Scientist: Our target is a DUF4157 domain-containing protein, and the binder is a 76-residue minibinder. What I have to start with is this.
Target sequence: MIEKIEEWVHQVNSSHRDVRRSCSVLADHFNGFYSPNFLKTAFFVVTDEIPKPDFSGLREAGLGDFIDMEVGGITYNDTYYVKKKAANEFRLHFHELVHVLQWRELAPQGFIERYIREIQDFGYDNAPLEKMAYALDGHYQSKGRPFSVEQFVRENL
Starting binder: QKFKGKLTKKEAKKALSDLYTKAILLLISGAGKEEAQKVYDAAEEVYKNVSEPDEAFEKIYKQVKKILTKLGLIKQ

A model of the two together, with the target as the first chain:
Amino acid sequence: MIEKIEEWVHQVNSSHRDVRRSCSVLADHFNGFYSPNFLKTAFFVVTDEIPKPDFSGLREAGLGDFIDMEVGGITYNDTYYVKKKAANEFRLHFHELVHVLQWRELAPQGFIERYIREIQDFGYDNAPLEKMAYALDGHYQSKGRPFSVEQFVRENL
Amino acid sequence: QKFKGKLTKKEAKKALSDLYTKAILLLISGAGKEEAQKVYDAAEEVYKNVSEPDEAFEKIYKQVKKILTKLGLIKQ
């Protein structure tokens, strides 16, 4: 199952390669949090059709509610997908970039495995991977002191 | 004081998930040892009161303690 999800992630990101935007356009908003070198390697797609996998076995694994829930954005590896309404919310971009770093640190299959386990064990709202992203995006939104998110994720994941 | 041995694993995991968020916020804000001690004490109370800790509970408990170690509350 994990390998099928990774393959799907590769295919969905490849199919959006011509419409994705570099996160380097966000650099001025994230001074001191995300380096320009990292932002060059992350991408986002603005779409009201947020892609989600829905092949056999996922709902039996307890991911049905995740598949069916409406989200403002979702991250697959180095690319996140955001709805048009949310595309100017820099807190959302901050949140999804934490996930890009989590995908990078754990590698694709590692992230997929952990995320499924956390949803099964905690539910979406209490999954530790999501809790980290929410805590950090809240700090950003409240104009907290900058810190390297890249270092934080590497050291605390 | 919480009920001893009366937290279900679901309740205990939620409580630790909330403490994990608090620990993260303390770490990035540079908060003092008093606030870190409160998170430590709460995490220990949850551990004492969980009736059947599972693997997910043990994992997040360890993550909370790892952050508290970085705050200088726990040596080692």
């Amino acid at each position: 199952m994990i390998e099928k999800i990774e393959e799907w992630v590769h295919q969905v990101n490849s199919s959006h390669r011509d419409v994705r935007r570099s996160c380097s356009v966000l650099a001025d908003h994230f001074n001191g949090f995300y380096s320009p070198n990292f932002l060059k390697t992350a991408f986002f797609v603005v779409t009201d059709e947020i892609p989600k996998p829905d092949f056999s076995g996922l709902r039996e694994a307890g991911l049905g509610d995740f598949i069916d829930m409406e989200v403002g954005g979702i991250t697959y590896n180095d690319t996140y997908y955001v709805k048009k309404k949310a595309a100017n919310e820099f807190r959302l971009h901050f949140h999804e970039l934490v996930h890009v770093l989590q995908w990078r640190e754990l590698a694709p299959q590692g992230f997929i495995e952990r995320y499924i386990r956390e949803i099964q064990d905690f539910g979406y709202d209490n999954a530790p991977l999501e809790k980290m992203a929410y805590a950090l995006d809240g700090h950003y939104q409240s104009k907290g002191r900058p810190f390297s998110v890249e270092q934080f994720v590497r050291e605390n994941l | 004081q919480k009920f001893k041995g009366k937290l279900t694993k679901k309740e205990a995991k939620k409580a630790l998930s909330d403490l994990y968020t608090k620990a993260i916020l303390l770490l990035i804000s540079g908060a003092g040892k008093e606030e870190a001690q409160k998170v430590y004490d709460a995490a220990e109370e949850v551990y004492k009161n969980v009736s059947e800790p599972d693997e997910a509970f043990e994992k997040i408990y360890k993550q909370v303690k790892k952050i508290l170690t970085k705050l200088g509350l726990i040596k080692q």
What does the site look like?

Colleague: It is mostly helical, with some loop residues. Target residues M132, A135, L136, F147 and F152 offer a greasy surface, while D121, N126, K131, H139, R145 and N156 add polar or charged groups around it. Helix 1 of the binder covers most of this, and helix 3 adds contacts near D121, F122 and P128. Bear in mind that every structure and outcome here is computed: none of these proteins has been made or tested, and all binding effects are predictions.

Scientist: Predict what I24F+L25H+I67H does to complex formation. The first two sit in helix 1, the third in helix 3.

Colleague: Complex formation is predicted to be strongly disfavoured, so the parent stays. There, I24 packs against the target's M132, A135 and F152, L25 against A135, and I67 only grazes N156. The mutant has no reliable predicted pose, so its new contacts can't be read. Perhaps the bulkier ring and the polar histidines suit this greasy patch poorly, but the three replacements can't be separated.

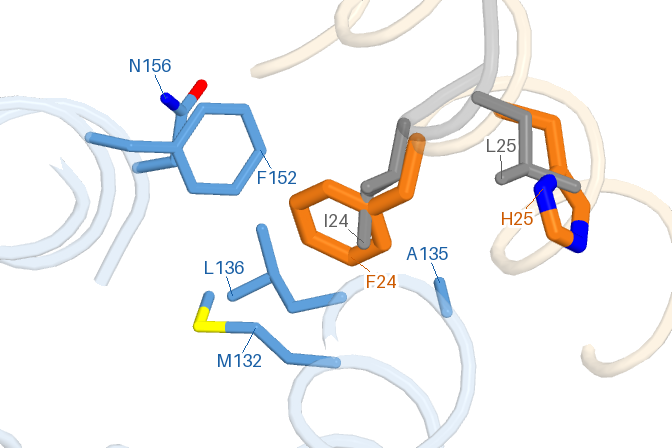
I24F and L25H, with the old side chains in gray, the new ones in orange and target residues M132, A135, L136, F152 and N156 in blue. Here and below, any dashes link polar atoms that lie close in one sampled model; the description keeps to bonds found in a majority of the models.

Scientist: Take L25 alone, then. Is L25Q a good idea or a bad one for binding?

Colleague: A bad idea; predicted binding drops a lot, and the parent is kept. L25 packs on the target's A135, whereas Q25 hardly meets it. I28 picks up A135, but I24 loses M132. The likely reason is polarity: an amide replaces a greasy side chain facing an apolar residue.

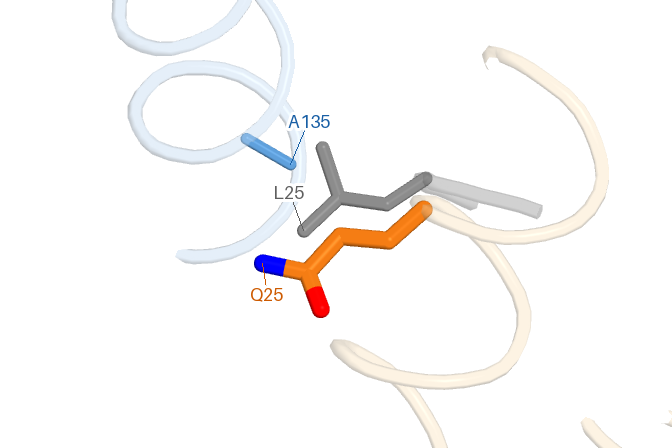
L25Q beside target residue A135.

Scientist: How would S17D, also in helix 1, change the interaction with the target?

Colleague: It is predicted to weaken it greatly, so S17 remains. The serine side chain hydrogen-bonds to the backbone of the target's N126 and packs on that residue. No trustworthy pose emerges for D17, so what replaces those contacts is unknown. One possibility is that the larger side chain doesn't fit where serine does.

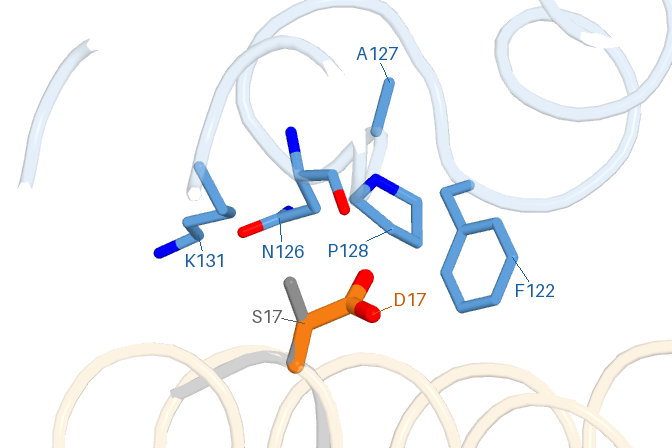
S17D laid onto the earlier design's pose, near target residues F122, N126, A127, P128 and K131.

Scientist: Over to helix 3. Does I60L make the binder bind better?

Colleague: Yes, predicted binding goes up, and L60 joins the parent. Both I60 and L60 pack on the target's F122 and P128. The two side chains are equally greasy and the same size, differing only in shape, so the listed contacts don't explain the gain.

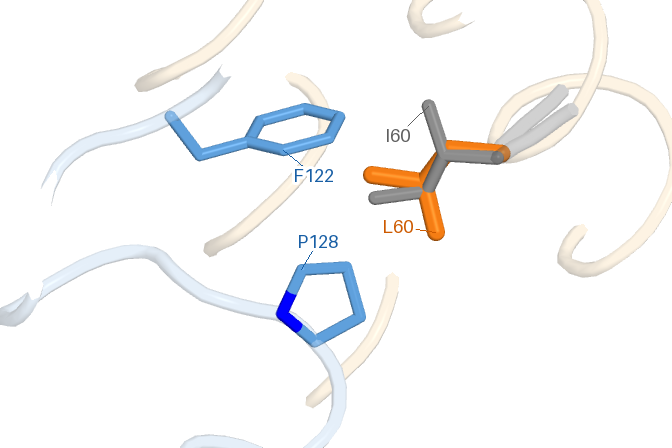
I60L beside target residues F122 and P128.

Scientist: Back to position 17 with a neutral side chain. Would the S17Q mutant bind less well than the parent?

Colleague: Yes, much less well, by prediction, and the parent is unchanged. Serine's hydrogen bond to the N126 backbone is again what's at stake, and again the mutant's pose is too uncertain to read. Q17 carries no charge, so charge alone can't account for both failures at this position. Extra size could, since D and Q are both larger than S.

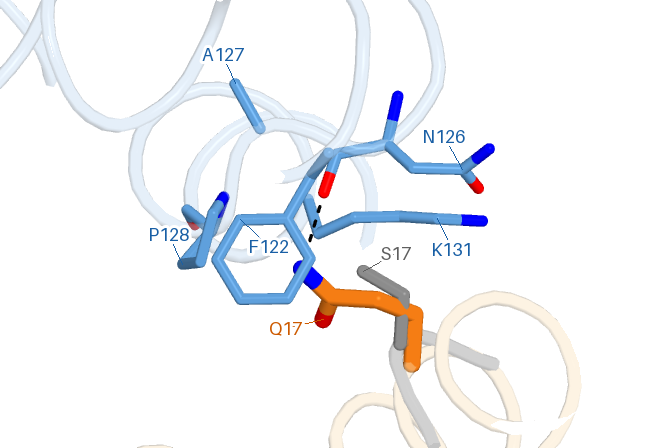
S17Q near target residues F122, N126, A127, P128 and K131.

Scientist: Predict the effect of L27F+I28V+L71M on complex formation: two neighbours in helix 1 and one residue in helix 3.

Colleague: Complex formation is predicted to be favoured, and all three enter the parent. F27 still packs on the target's F152, as L27 did. V28 keeps I28's packing on H139, F147 and F152, and its backbone now hydrogen-bonds to R145. Position 71 has no steady contact before or after. Nearby, I24 gains L136 and L25 gains H139. An aromatic ring against F152 may help, but this mutant can't say which replacement matters.

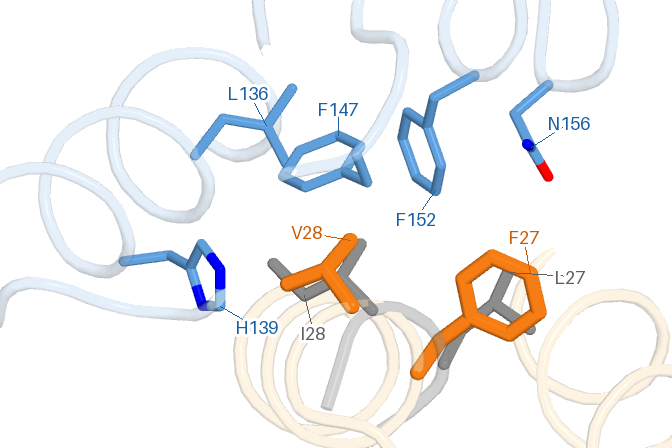
L27F and I28V near target residues L136, H139, F147, F152 and N156.

Scientist: What about Q63R in helix 3, a good or bad idea for binding?

Colleague: Neither, really; predicted binding holds steady, and Q63 stays. Q63 only skims the target's N156. R63 instead comes near R114, a like charge, which should be mildly unfavourable if anything. With so little contact to lose, a flat result is unsurprising.

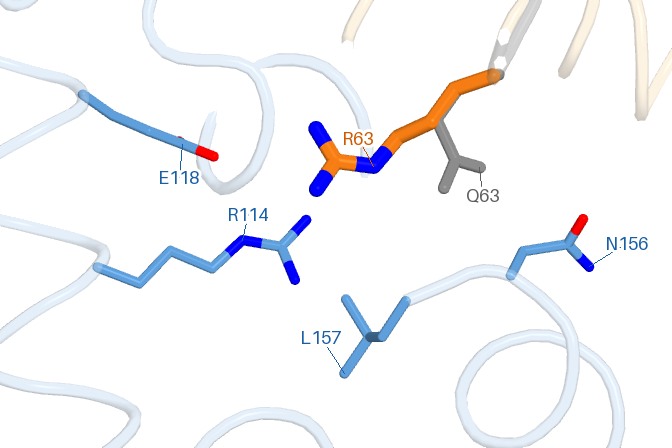
Q63R near target residues R114, E118, N156 and L157.

Scientist: Now a test of the aromatic at 27. How would F27L change the interaction?

Colleague: It is predicted to weaken it, so F27 stays. F27 packs on the target's F152, and L27 scarcely reaches it. That isolates one part of the earlier triple mutant: in this background, phenylalanine is favoured over leucine, probably because the larger aromatic ring covers F152 better.

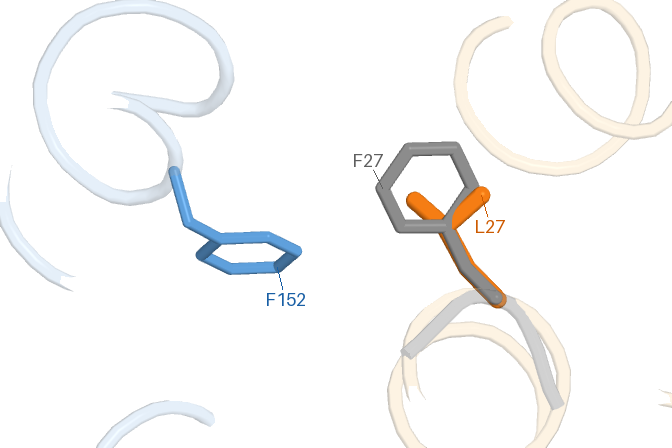
F27L beside target residue F152.

Scientist: Does S29A, near the end of helix 1, make it bind better?

Colleague: No, predicted binding stays about the same, and the parent keeps S29. Serine makes only marginal contact with the target's H139 and R145, and so does alanine. The hydroxyl seems to contribute little.

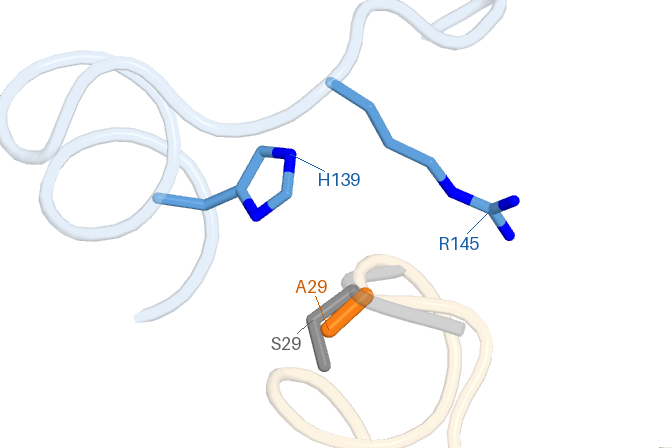
S29A near target residues H139 and R145.

Scientist: Would S29A+K48E+Q63R, which adds a helix 2 charge swap, bind less well than the parent?

Colleague: No, about as well, by prediction; the parent doesn't change. A29 keeps the same marginal contacts, and position 48 has no steady contact with either side chain. R63 again lies near the target's R114 but now also forms a salt bridge with E118. The attraction and the repulsion may roughly offset each other.

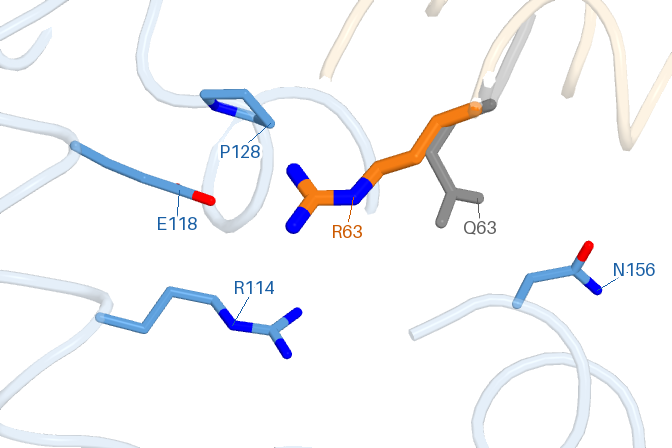
Q63R, from the triple mutant, near target residues R114, E118, P128 and N156.

Scientist: Predict the outcome of L25I+S29T+A56V. A56 is in helix 3.

Colleague: Complex formation is predicted to be strongly disfavoured, and the parent holds. L25 packs on the target's A135 and H139, but I25 just brushes A135. T29 keeps only a faint touch on H139. V56 retains A56's packing on D121 and F122 and adds R117. Around them, K13 trades its hydrogen bond to the D121 backbone for a salt bridge with D121, S17 loses K131 and T21 loses A135. The weaker contact at 25 may contribute, but the blame can't be assigned.

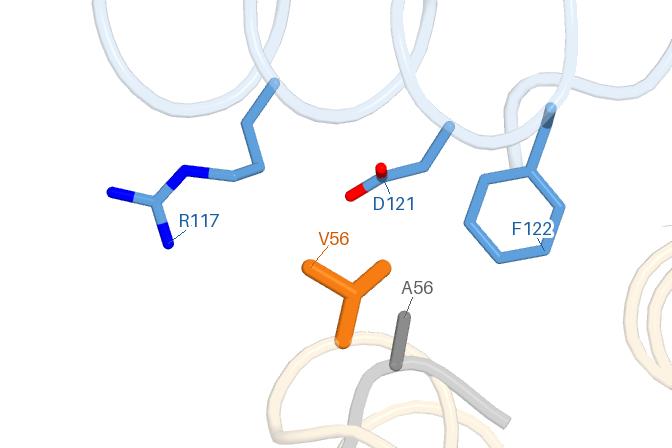
A56V near target residues R117, D121 and F122.

Scientist: I67Q, in helix 3: good or bad for binding?

Colleague: Bad; predicted binding drops, and I67 is retained. I67 lightly touches the target's N156, and Q67 lightly touches F152 and N156, so its own contacts hardly suffer. The losses are in helix 1, where I24 gives up L136 and L25 gives up A135. Swapping a greasy side chain for a polar one may cost something here, though how it reaches helix 1 isn't clear.

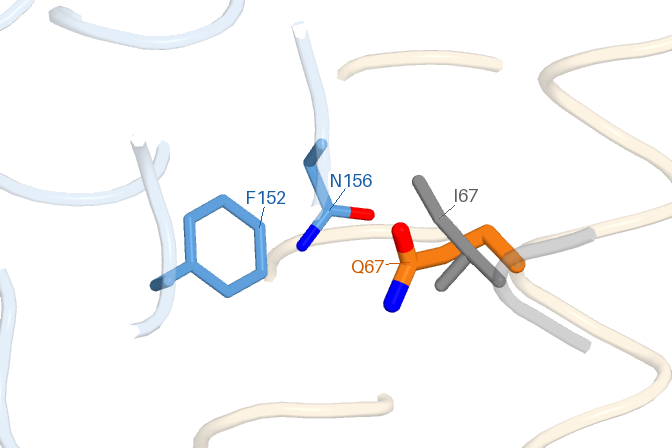
I67Q near target residues F152 and N156.

Scientist: How would D18L+Y20F+I24W, all in helix 1, change the interaction?

Colleague: It is predicted to weaken it greatly, so the parent stays. In the parent, D18 forms a salt bridge with the target's K131, Y20 packs on P128 and K131, and I24 packs on M132, A135, L136 and F152. The mutant's pose is too uncertain to compare. L18 cannot form that salt bridge and W24 is much bulkier, so either could hurt, but nothing separates them.

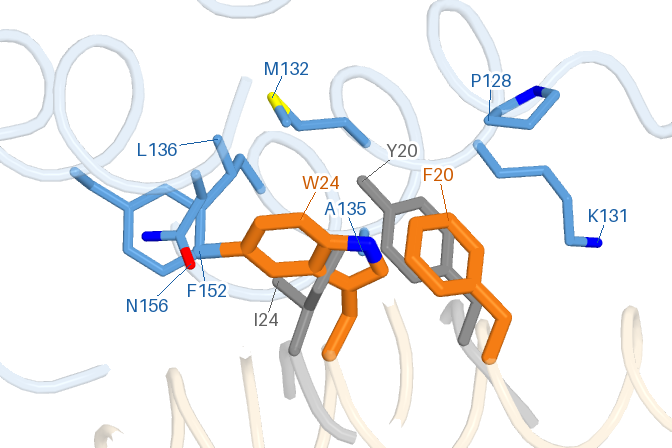
Y20F and I24W near target residues P128, K131, M132, A135, L136, F152 and N156.

Scientist: Does V28T improve binding?

Colleague: No, it is predicted to bind worse, and V28 stays. T28 gains a hydrogen bond to the target's H139 and still packs on H139 and F147, but it loses the packing on F152 and the backbone hydrogen bond to R145. Threonine is close to valine in size but more polar, so the new bond apparently doesn't repay what is lost.

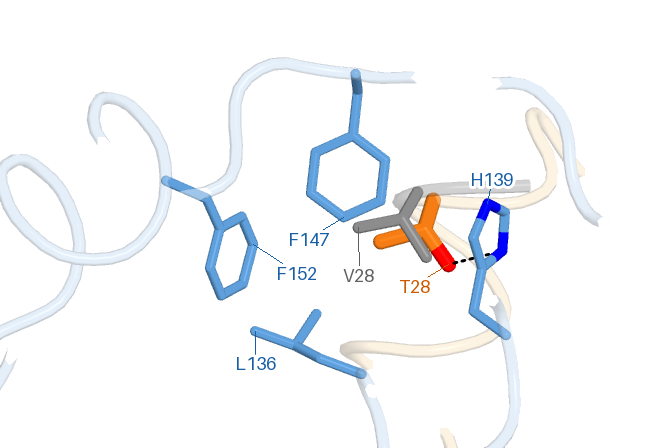
V28T near target residues L136, H139, F147 and F152.

Scientist: Would the I24M mutant bind less well than the parent?

Colleague: No, about as well, by prediction, so I24 is kept. M24 still packs on the target's M132, A135 and F152, losing only L136. Both side chains are greasy, and a flexible methionine seems an adequate stand-in.

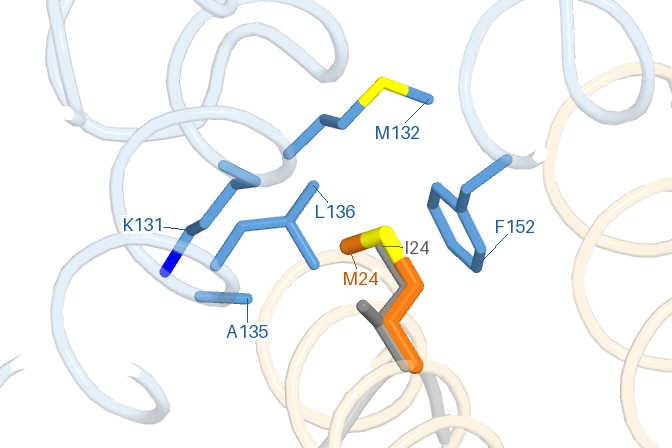
I24M near target residues K131, M132, A135, L136 and F152.

Scientist: Predict the outcome of Y20W+G30Y+A56N: helix 1, the loop after it, and helix 3.

Colleague: Complex formation is predicted to be strongly disfavoured; the parent is unchanged. Yet contacts are gained. W20 hydrogen-bonds to the P128 backbone and packs on P128 and M132, though it loses Y20's packing on K131. Y30 packs on R145, which G30 only grazes. N56 hydrogen-bonds to D121 but loses F122. K13 and I67 also pick up packing. The contacts don't explain so large a drop.

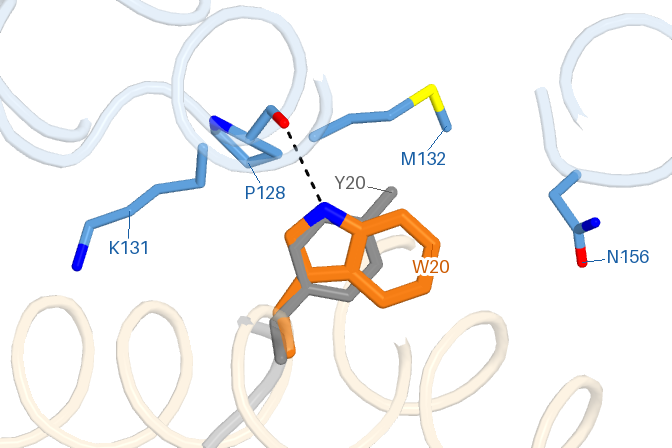
Y20W near target residues P128, K131, M132 and N156.

Scientist: F27W+V28S+K70L, then, with K70 in helix 3. Good or bad idea?

Colleague: Bad; predicted binding falls a long way, and the parent stands. W27 packs on the target's F147 as well as F152. S28 hydrogen-bonds to H139 but, like T28, loses F152 and the backbone bond to R145. L70 loses K70's hydrogen bond to N156, and S17 loses K131. The polar swap at 28 and the lost bond at 70 are both plausible causes, while tryptophan's own effect stays hidden.

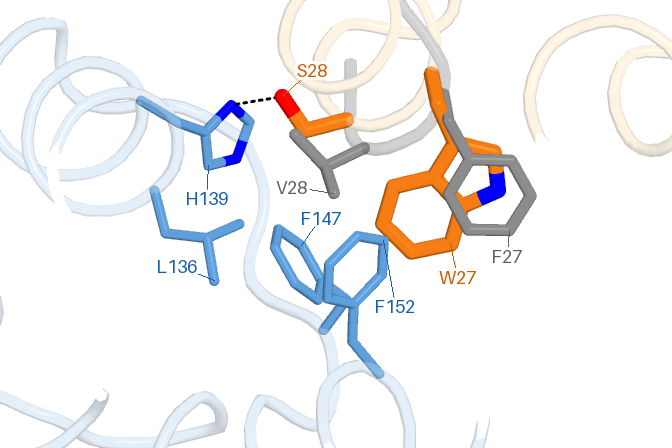
F27W and V28S near target residues L136, H139, F147 and F152.

Scientist: How would A56D alone change the interaction?

Colleague: It is predicted to weaken it greatly, so A56 stays. D56 still packs on the target's D121 and F122, but it puts a negative charge near D121, also negative. Repulsion there is the likely problem. K59 also ends up close to R117, another like-charge pair.

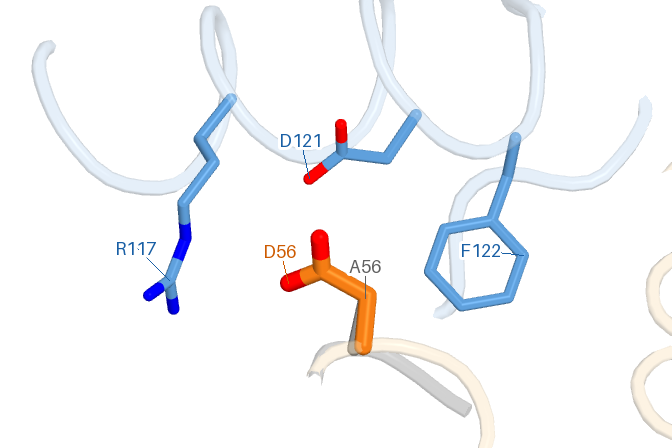
A56D near target residues R117, D121 and F122.

Scientist: So which design comes out on top?

Colleague: The parent as it now stands: the start plus I60L, L27F, I28V and L71M. It is predicted to bind better than the start.
Final binder: QKFKGKLTKKEAKKALSDLYTKAILLFVSGAGKEEAQKVYDAAEEVYKNVSEPDEAFEKLYKQVKKILTKMGLIKQ

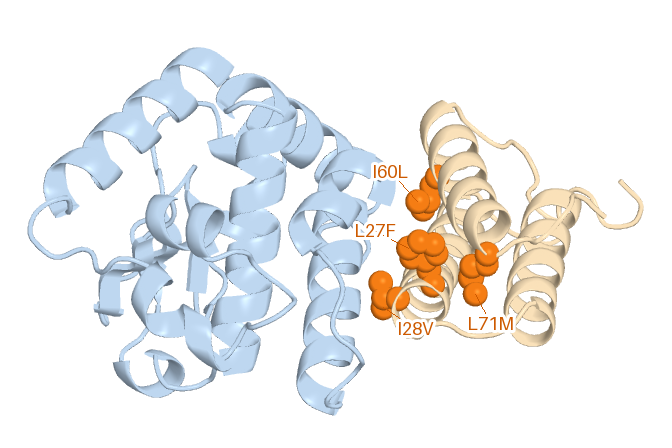
The whole final complex, target pale blue and binder pale orange, with side chains that differ from the start as orange spheres.

Scientist: What does this target want from a binder, then?

Colleague: The predictions favor a greasy stripe along helix 1. Position 24 takes isoleucine or methionine. Position 25 wants leucine, and glutamine there is costly. Position 27 prefers phenylalanine to leucine, facing F152. Position 28 prefers valine to threonine; whether valine beats isoleucine was never isolated.

Around that stripe, keep S17 small, since aspartate and glutamine each fail alone. On helix 3, leucine is favoured over isoleucine at 60 and isoleucine over glutamine at 67, while A56 should not become acidic beside D121. Valine and asparagine at 56 were seen only in combinations, so they remain open.

K13, D18, Y20 and K70 look worth keeping for their contacts with D121, K131, P128 and N156, but no single replacement tests them. Positions 29 and 63 tolerate S29A and Q63R, so they offer freedom rather than gain. Above all, avoid polar groups in the greasy stripe, and don't count a new hydrogen bond as a gain if it costs packing.